Designing a minibinder against a Klebsiella pneumoniae RpiR family regulator

This site, on an RpiR family transcriptional regulator from Klebsiella pneumoniae, posed a mixed chemical problem. Its loops placed greasy side chains beside hydroxyls, backbone amides and an arginine, so a binder had to cover nonpolar surface without stranding polar groups. All structures and binding effects described here were inferred by computation, and none was observed experimentally.

Target sequence, possibly a single domain: KGMTEKEVIEEIYKYIPYEECRKMAEVINNSRSVIILSNSFLFNIANVMRESISSSNRKVYLVERSNNELIKTILRKVDCVFILTLTGQWINSCQYINNVSEKSQLCLISGSVPAILKNKPIHTIELNNYPQMLYANYFSHKYLESIVFNIVQSVI

Starting binder, 91 residues: MDYEKLVKRFEKAKKVIEQIKDPKKKRELRIFLAKAAYKSKKYGYDGYDLADILWVLVHMASYFGLKEIKEKLAKELKELIKELEEEAKKQ

A model of the two together, with the target as the first chain:
Amino acid sequence: KGMTEKEVIEEIYKYIPYEECRKMAEVINNSRSVIILSNSFLFNIANVMRESISSSNRKVYLVERSNNELIKTILRKVDCVFILTLTGQWINSCQYINNVSEKSQLCLISGSVPAILKNKPIHTIELNNYPQMLYANYFSHKYLESIVFNIVQSVI
Amino acid sequence: MDYEKLVKRFEKAKKVIEQIKDPKKKRELRIFLAKAAYKSKKYGYDGYDLADILWVLVHMASYFGLKEIKEKLAKELKELIKELEEEAKKQ
């Protein structure tokens, strides 16, 4: 598939879900506190996000999903819960996800929406809705990175 | 999921990838899996991380038009998810 990096980036940008990215950025802009939840596989992307949206006006926690007690404590304090995942499978087995406050905004980037979240008001970007070719070129990470970049570009 | 089970599942995925006939496509999946296995040891990945890794391999196989490989990898992913759900119930 001999695409150049420029060609790959151009292709990715045809499929960036700009409206959804803008909505998530607005949620973050209206938040004084955010927790970013990620498994280890995606943790580096999540950390770039944390660095990009942290400010004197916004406290951002990045927590690996297996730290259950820390997460439970922080979930009670935050305006926004931002979940970064591919399969979303770990979410279905996490008891703390039932304790997200009704006052908190919930944002999810995932292959598909996990069953436990299907009846909750959430902002979503579903990766299974986009062309599979975007993942084959860069180990599925480049499209995710571009989505995250487009979210954080609009965060003050 | 304990370390030995994780290693066995990486090895099963590797065996499926080795069945690919097109050497360029085989190399792409082989490199991804090898890098993922290295990071798994270095950073202590668990079964949920492996589920994401298998998900990517399924998508790579689908993109490359490798129907049998995609189906075998998807089966491995489904079996892993079932095991993870069963482990979660014991908590």

Initially, the binder's third helix supplied most contacts, reaching the target loops around Phe41 and Thr87. Every mutation below was in the binder, made on the best design so far and judged against it.

Design 1. Glutamine went in place of Glu28, glutamate in place of Asp52 and isoleucine in place of Val56. Asp52 had hydrogen-bonded to target Asn39 and Thr87, while the others only grazed the site. The design ranked far lower. Glu52 traded the Asn39 bond for bonds to target Thr85 and Leu86, suggesting that a longer acid fitted poorly.

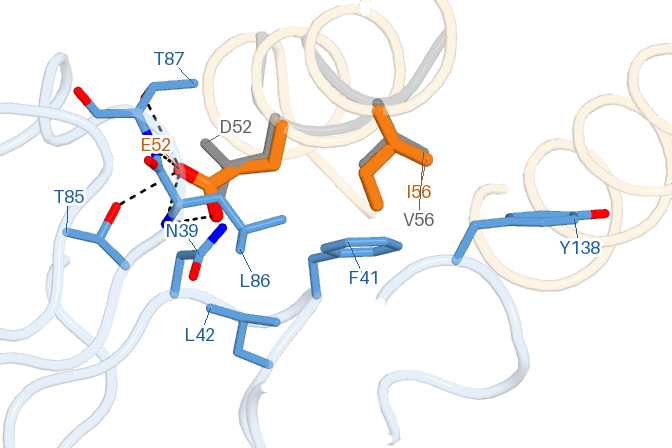
Glutamate in place of Asp52 and isoleucine in place of Val56, with old side chains gray, new ones orange, and target residues including Asn39, Phe41 and Thr87 blue. Only one of the repeated predictions is pictured each time, with dashes for its possible hydrogen bonds; some don't hold up in repeat predictions, and the text doesn't count them.

Design 2. Isoleucine in place of Val56 came with valine in place of Ile81 and aspartate in place of Glu85. Val56 had brushed target Phe41 and Leu86; the others, on helix 4, had touched target Gln89. This came out ahead in the prediction, and all three mutations were carried forward. Ile56 settled against Phe41 and Leu86, plausibly filling a nonpolar gap, though its contribution was not isolated.

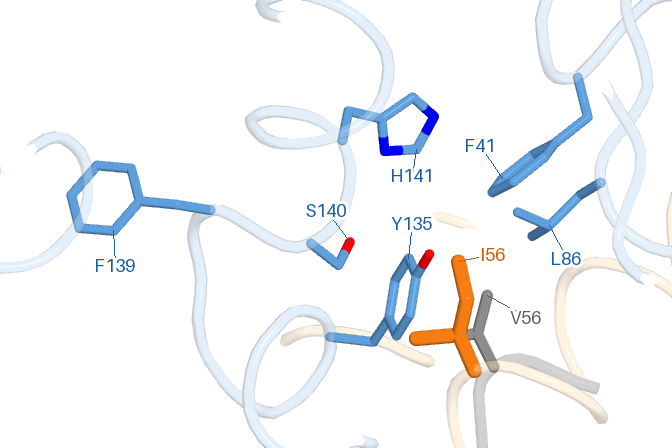
Isoleucine in place of Val56, beside target Phe41 and Leu86.

Design 3. Helix 3 received tyrosine in place of Trp55, glutamate in place of Ile56 and tyrosine in place of His59. Together the originals had covered target Phe41, Leu86, Thr87, Gln132 and Tyr135. The predicted effect was strongly negative, and the binder could not be placed reliably. A charge facing Phe41 and Leu86 was one likely cost.

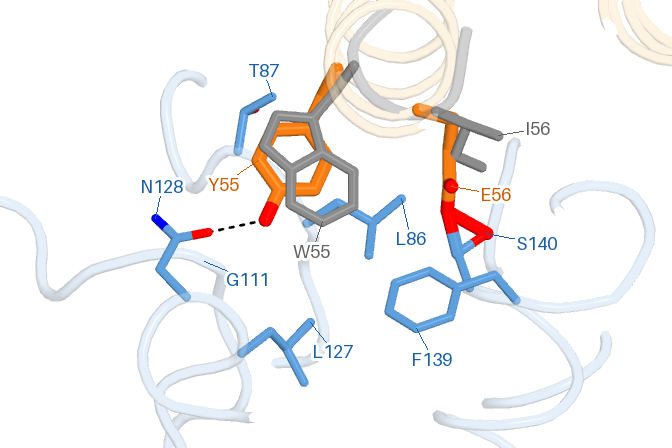
Tyrosine in place of Trp55 and glutamate in place of Ile56, near target Leu86 and Thr87.

Design 4. The mutations were arginine in place of Tyr45, tryptophan in place of Tyr48 and aspartate in place of Ser62. On the target, Tyr45 had met Ser40 and Phe41; Tyr48 had met Arg65, Gln89, Trp90 and Ser93; and Ser62 had bonded to Gln132. The calculation strongly disfavored this set. Arg45 found no lasting partner, Trp48 kept only Gln89 and Trp90, and the Gln132 bond vanished, so several losses probably added up.

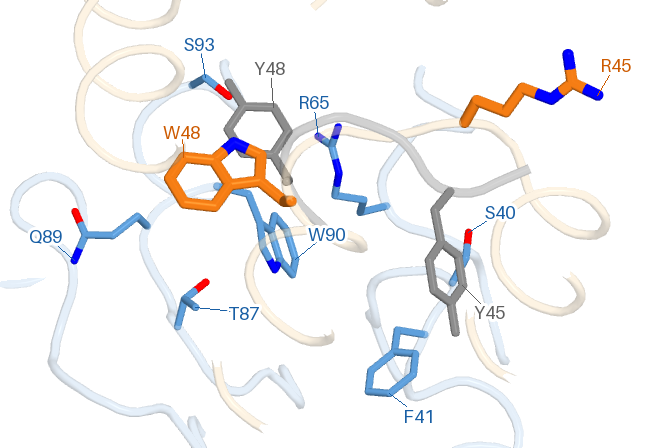
Tryptophan in place of Tyr48 and arginine in place of Tyr45, with target Phe41, Arg65 and Trp90.

Design 5. Glutamate in place of Ile31 accompanied phenylalanine in place of both Tyr45 and Tyr63. Ile31 had lacked a stable contact, Tyr45 had rested on target Ser40 and Phe41, and Tyr63 on target Met133 and Ala136. It ranked much worse. Both rings kept their partners, so the contacts explained little.

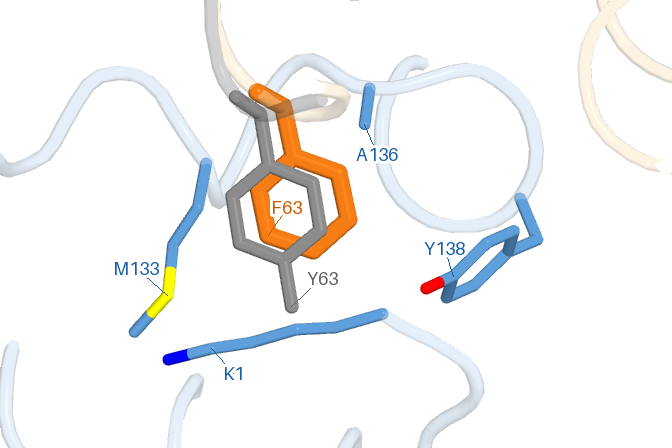
Phenylalanine in place of Tyr63, by target Met133 and Ala136.

Design 6. Lysine went in place of Trp55, whose ring had spanned target Leu86, Thr87 and Tyr135. The design ranked lower. Lysine lost Leu86, probably because a thin, charged chain could not replace a broad nonpolar face.

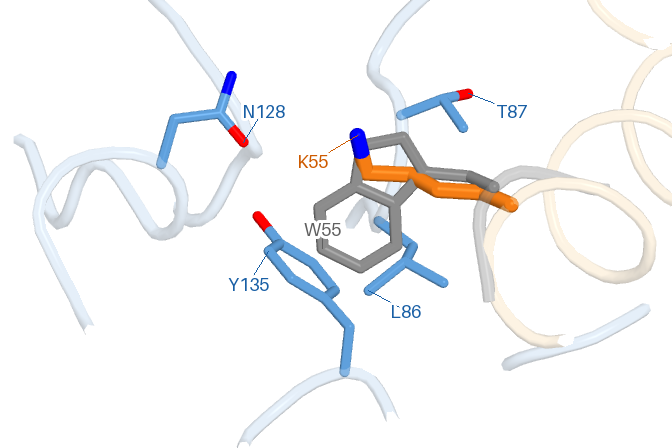
Lysine in place of Trp55, with target Leu86, Thr87 and Tyr135.

Design 7. This combined serine in place of Asp49, tyrosine in place of Trp55 and methionine in place of Phe64. Asp49 had hydrogen-bonded to target Asn39 and the backbone of Ser40 and Phe41, Trp55 had covered target Leu86, and Phe64 had no regular partner. It came out far behind, with no dependable binding arrangement. Serine may have been too short to sustain the aspartate's bonds.

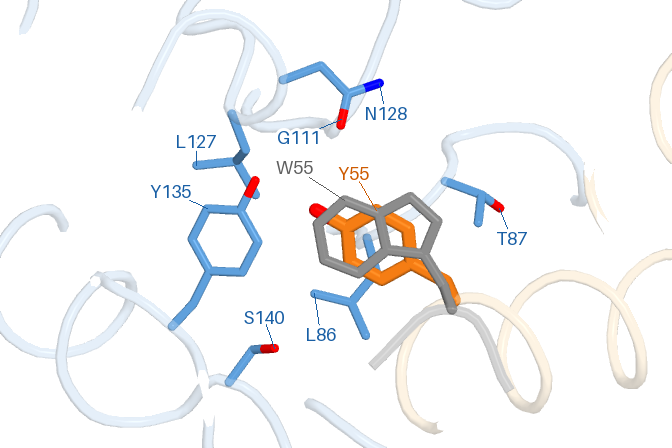
Tyrosine in place of Trp55, near target Leu86, Thr87 and Tyr135.

Design 8. The sole mutation was asparagine in place of Asp52, which had bonded to target Asn39 and to Thr87, including its backbone. The predicted effect was sharply negative, leaving the binder's position uncertain. Asparagine is similar in size but swaps a charged oxygen for a hydrogen-bond donor, so this pocket apparently needed the carboxylate.

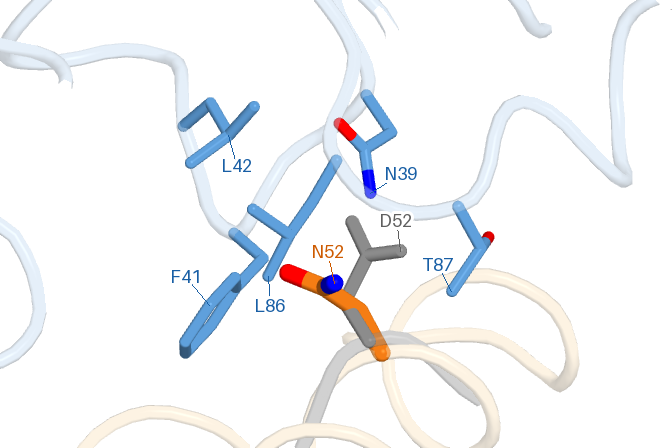
Asparagine in place of Asp52, laid onto the earlier design's pose, with target Asn39 and Thr87.

Design 9. Leucine went in place of Phe32, methionine in place of Tyr45 and asparagine in place of Ala51. Tyr45 had leaned on target Ser40 and Phe41, while Phe32 and Ala51 had skimmed target Phe41 and Thr87, respectively. The result ranked far worse. Leu32 reached target Phe139 and Asn51 bonded to Thr87, but Met45 disengaged and binder Asp49 lost its bonds to the target backbone, which probably outweighed the gains.

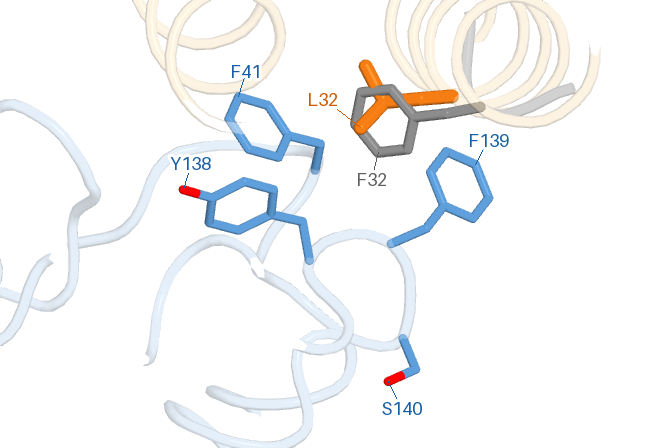
Leucine in place of Phe32, with target Phe41 and Phe139.

Design 10. Alanine in place of Arg27 joined phenylalanine in place of His59 and leucine in place of Val81. Arg27 had no persistent contact, His59 had touched target Gln132 and Tyr135, and Val81 target Gln89. The calculation disfavored the combination. Phe59 lost Gln132 and binder Met60 left target Ala136, but no single mutation could be blamed.

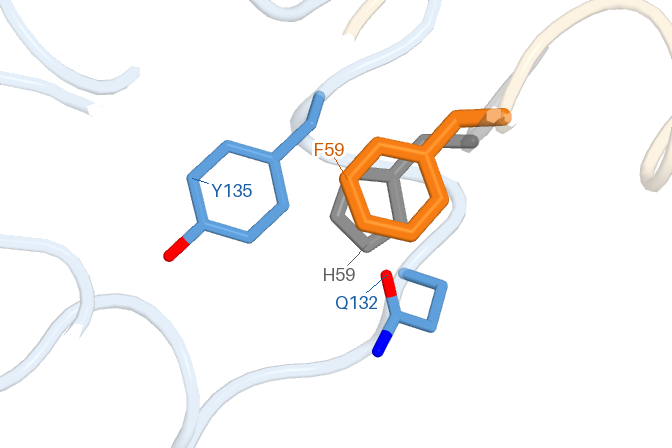
Phenylalanine in place of His59, beside target Gln132 and Tyr135.

Design 11. Leucine was put in place of Asp49, the hydrogen-bond partner of the target loop from Asn39 to Phe41. It ranked much lower. Leucine touched only Phe41, and binder Tyr45 came off the loop too. The loop's polar groups were probably left unsatisfied.

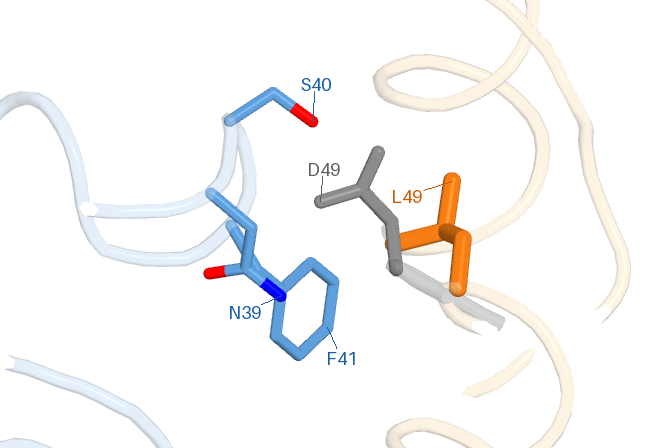
Leucine in place of Asp49, with target Asn39, Ser40 and Phe41.

Design 12. This carried isoleucine in place of Trp55, leucine in place of Ile56 and phenylalanine in place of Tyr63. The originals had lain across target residues including Phe41, Leu86, Tyr135 and Ala136. It fell far behind in the prediction. Leu56 kept its partners, but Ile55 retained only target Thr87 and Phe63 left Ala136. Reduced coverage at position 55 was a plausible cause, as in design 6.

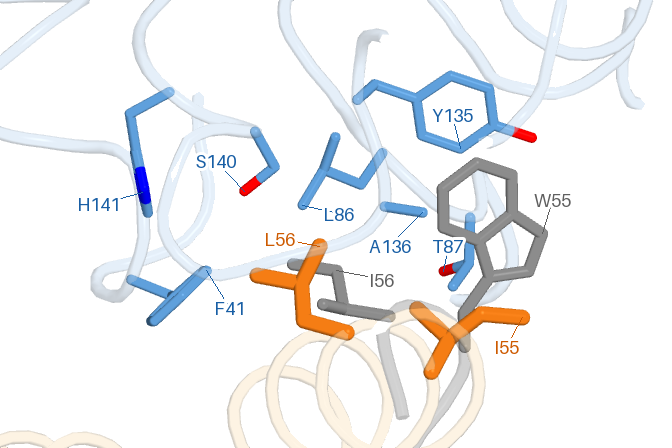
Leucine in place of Ile56 and isoleucine in place of Trp55, near target Phe41, Leu86 and Thr87.

Design 13. Tryptophan went in place of Asp46, and methionine in place of both Asp52 and Trp55. These had respectively paired with target Arg65, bonded to target Asn39 and Thr87, and covered target Leu86. The design was heavily disfavored, and no credible complex emerged. Losing Asp52 might have sufficed, given design 8.

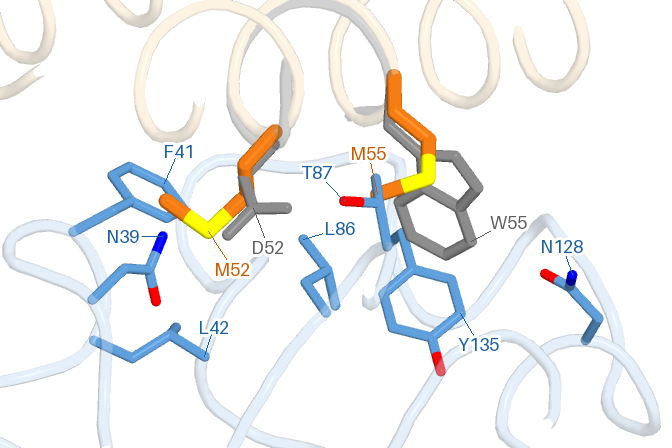
Methionine in place of Asp52 and Trp55, laid onto the earlier design's pose, with target Asn39, Leu86 and Thr87.

Design 14. Tyrosine was tried in place of Ile53, which had sat against target Phe41. It ranked far worse, without a trustworthy placement. The larger ring probably crowded Phe41.

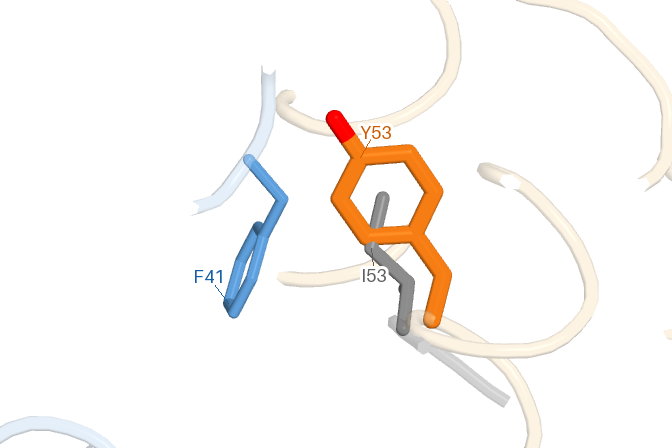
Tyrosine in place of Ile53, beside target Phe41.

Design 15. Glutamate went in place of Asp46, a loop residue salt-bridged to target Arg65. The prediction was essentially unchanged, and aspartate was retained. The bridge survived, suggesting that either acid could reach.

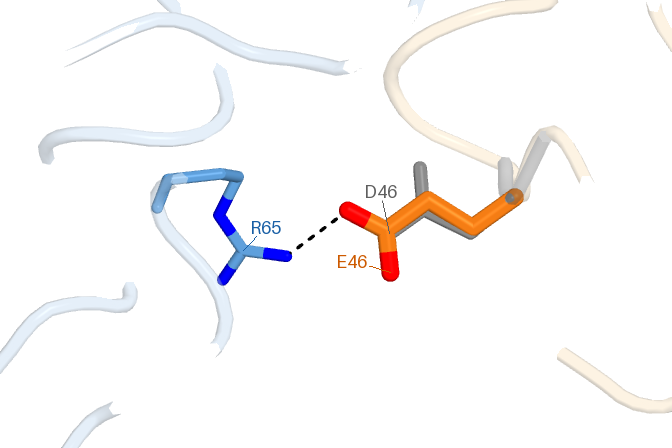
Glutamate in place of Asp46, with target Arg65.

Design 16. Helix 2 received isoleucine in place of Arg27, which had made no lasting target contact. The design came out behind. Isoleucine made none either, so the interface offered no explanation.

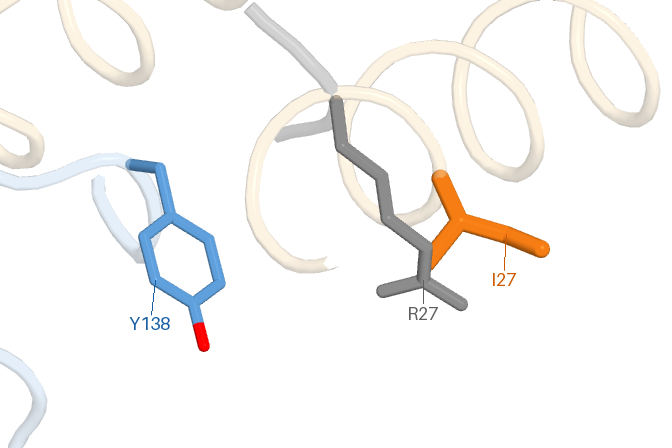
Isoleucine in place of Arg27, with target Tyr138.

Design 17. Aspartate in place of Lys24 came with phenylalanine in place of Tyr45 and glutamine in place of Asp46. Lys24 had no settled partner, Tyr45 had met target Ser40 and Phe41, and Asp46 target Arg65. The predicted effect was large and negative, with the binding geometry unresolved. Losing the acid or the tyrosine hydroxyl, also absent in design 5, may have contributed.

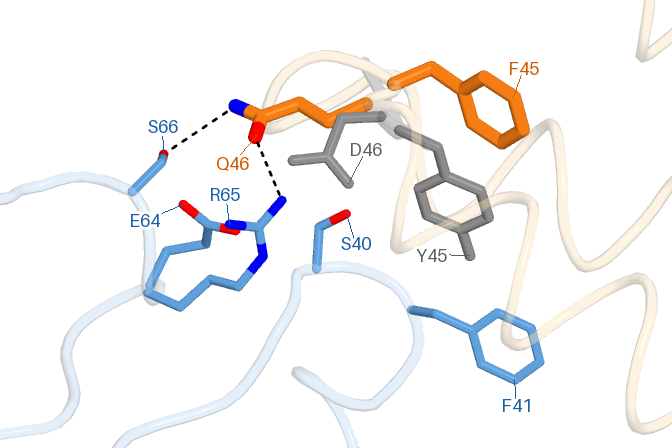
Phenylalanine in place of Tyr45 and glutamine in place of Asp46, near target Ser40, Glu64 and Arg65.

Design 18. Aspartate went in place of His59, which had rested against target Gln132 and Tyr135. The design ranked higher and was kept. Asp59 hydrogen-bonded to the backbone of target Ser140, and the binder shifted, bringing its Phe32 and Ala36 onto target Phe41 and its Lys39 onto target Ser40. These gains apparently outweighed losses that included binder Tyr48's bond to target Ser93.

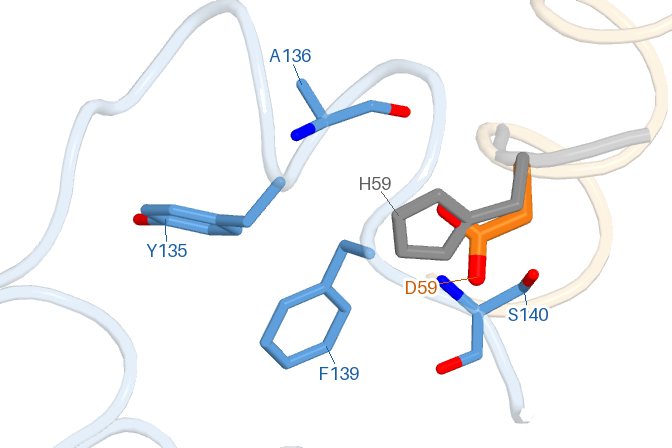
Aspartate in place of His59, with the old binder laid onto the new pose, near target Tyr135 and Ser140.

Design 18 was the best overall, carrying Ile56, Val81 and Asp85 from design 2, plus Asp59. It ranked far better than the start, and its interface was predicted with confidence.

Final binder: MDYEKLVKRFEKAKKVIEQIKDPKKKRELRIFLAKAAYKSKKYGYDGYDLADILWILVDMASYFGLKEIKEKLAKELKELVKELDEEAKKQ

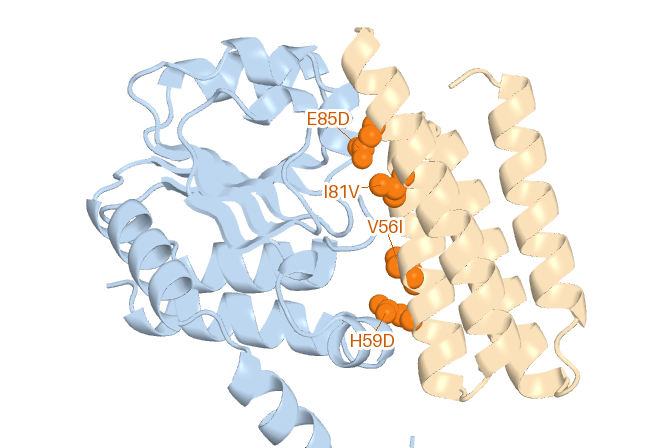
The final complex, with the target pale blue, the binder pale orange and side chains that differ from the start as orange spheres.

The predictions favored a helix that offered short acids to the target's polar loops and nonpolar side chains to its Phe41 and Leu86. Binder Asp52 served target Asn39 and Thr87, and Asp59 served the target Ser140 backbone. Binder Asp49 also mattered, although its partner in the final model was target Arg65, which accepted either acid at binder position 46. For nonpolar coverage, the calculation preferred the broad ring of Trp55 and isoleucines at 53 and 56. Tyrosines at 45 and 48 appeared worth keeping, on evidence from combined mutations only; Tyr45 ended up hydrogen-bonded to target Ser40 and Glu64. The predictions argued against neutral replacements at binder positions 49 and 52, a bulky ring at 53, smaller side chains at 55, and assuming that a residue without target contacts, such as Arg27, was free to change.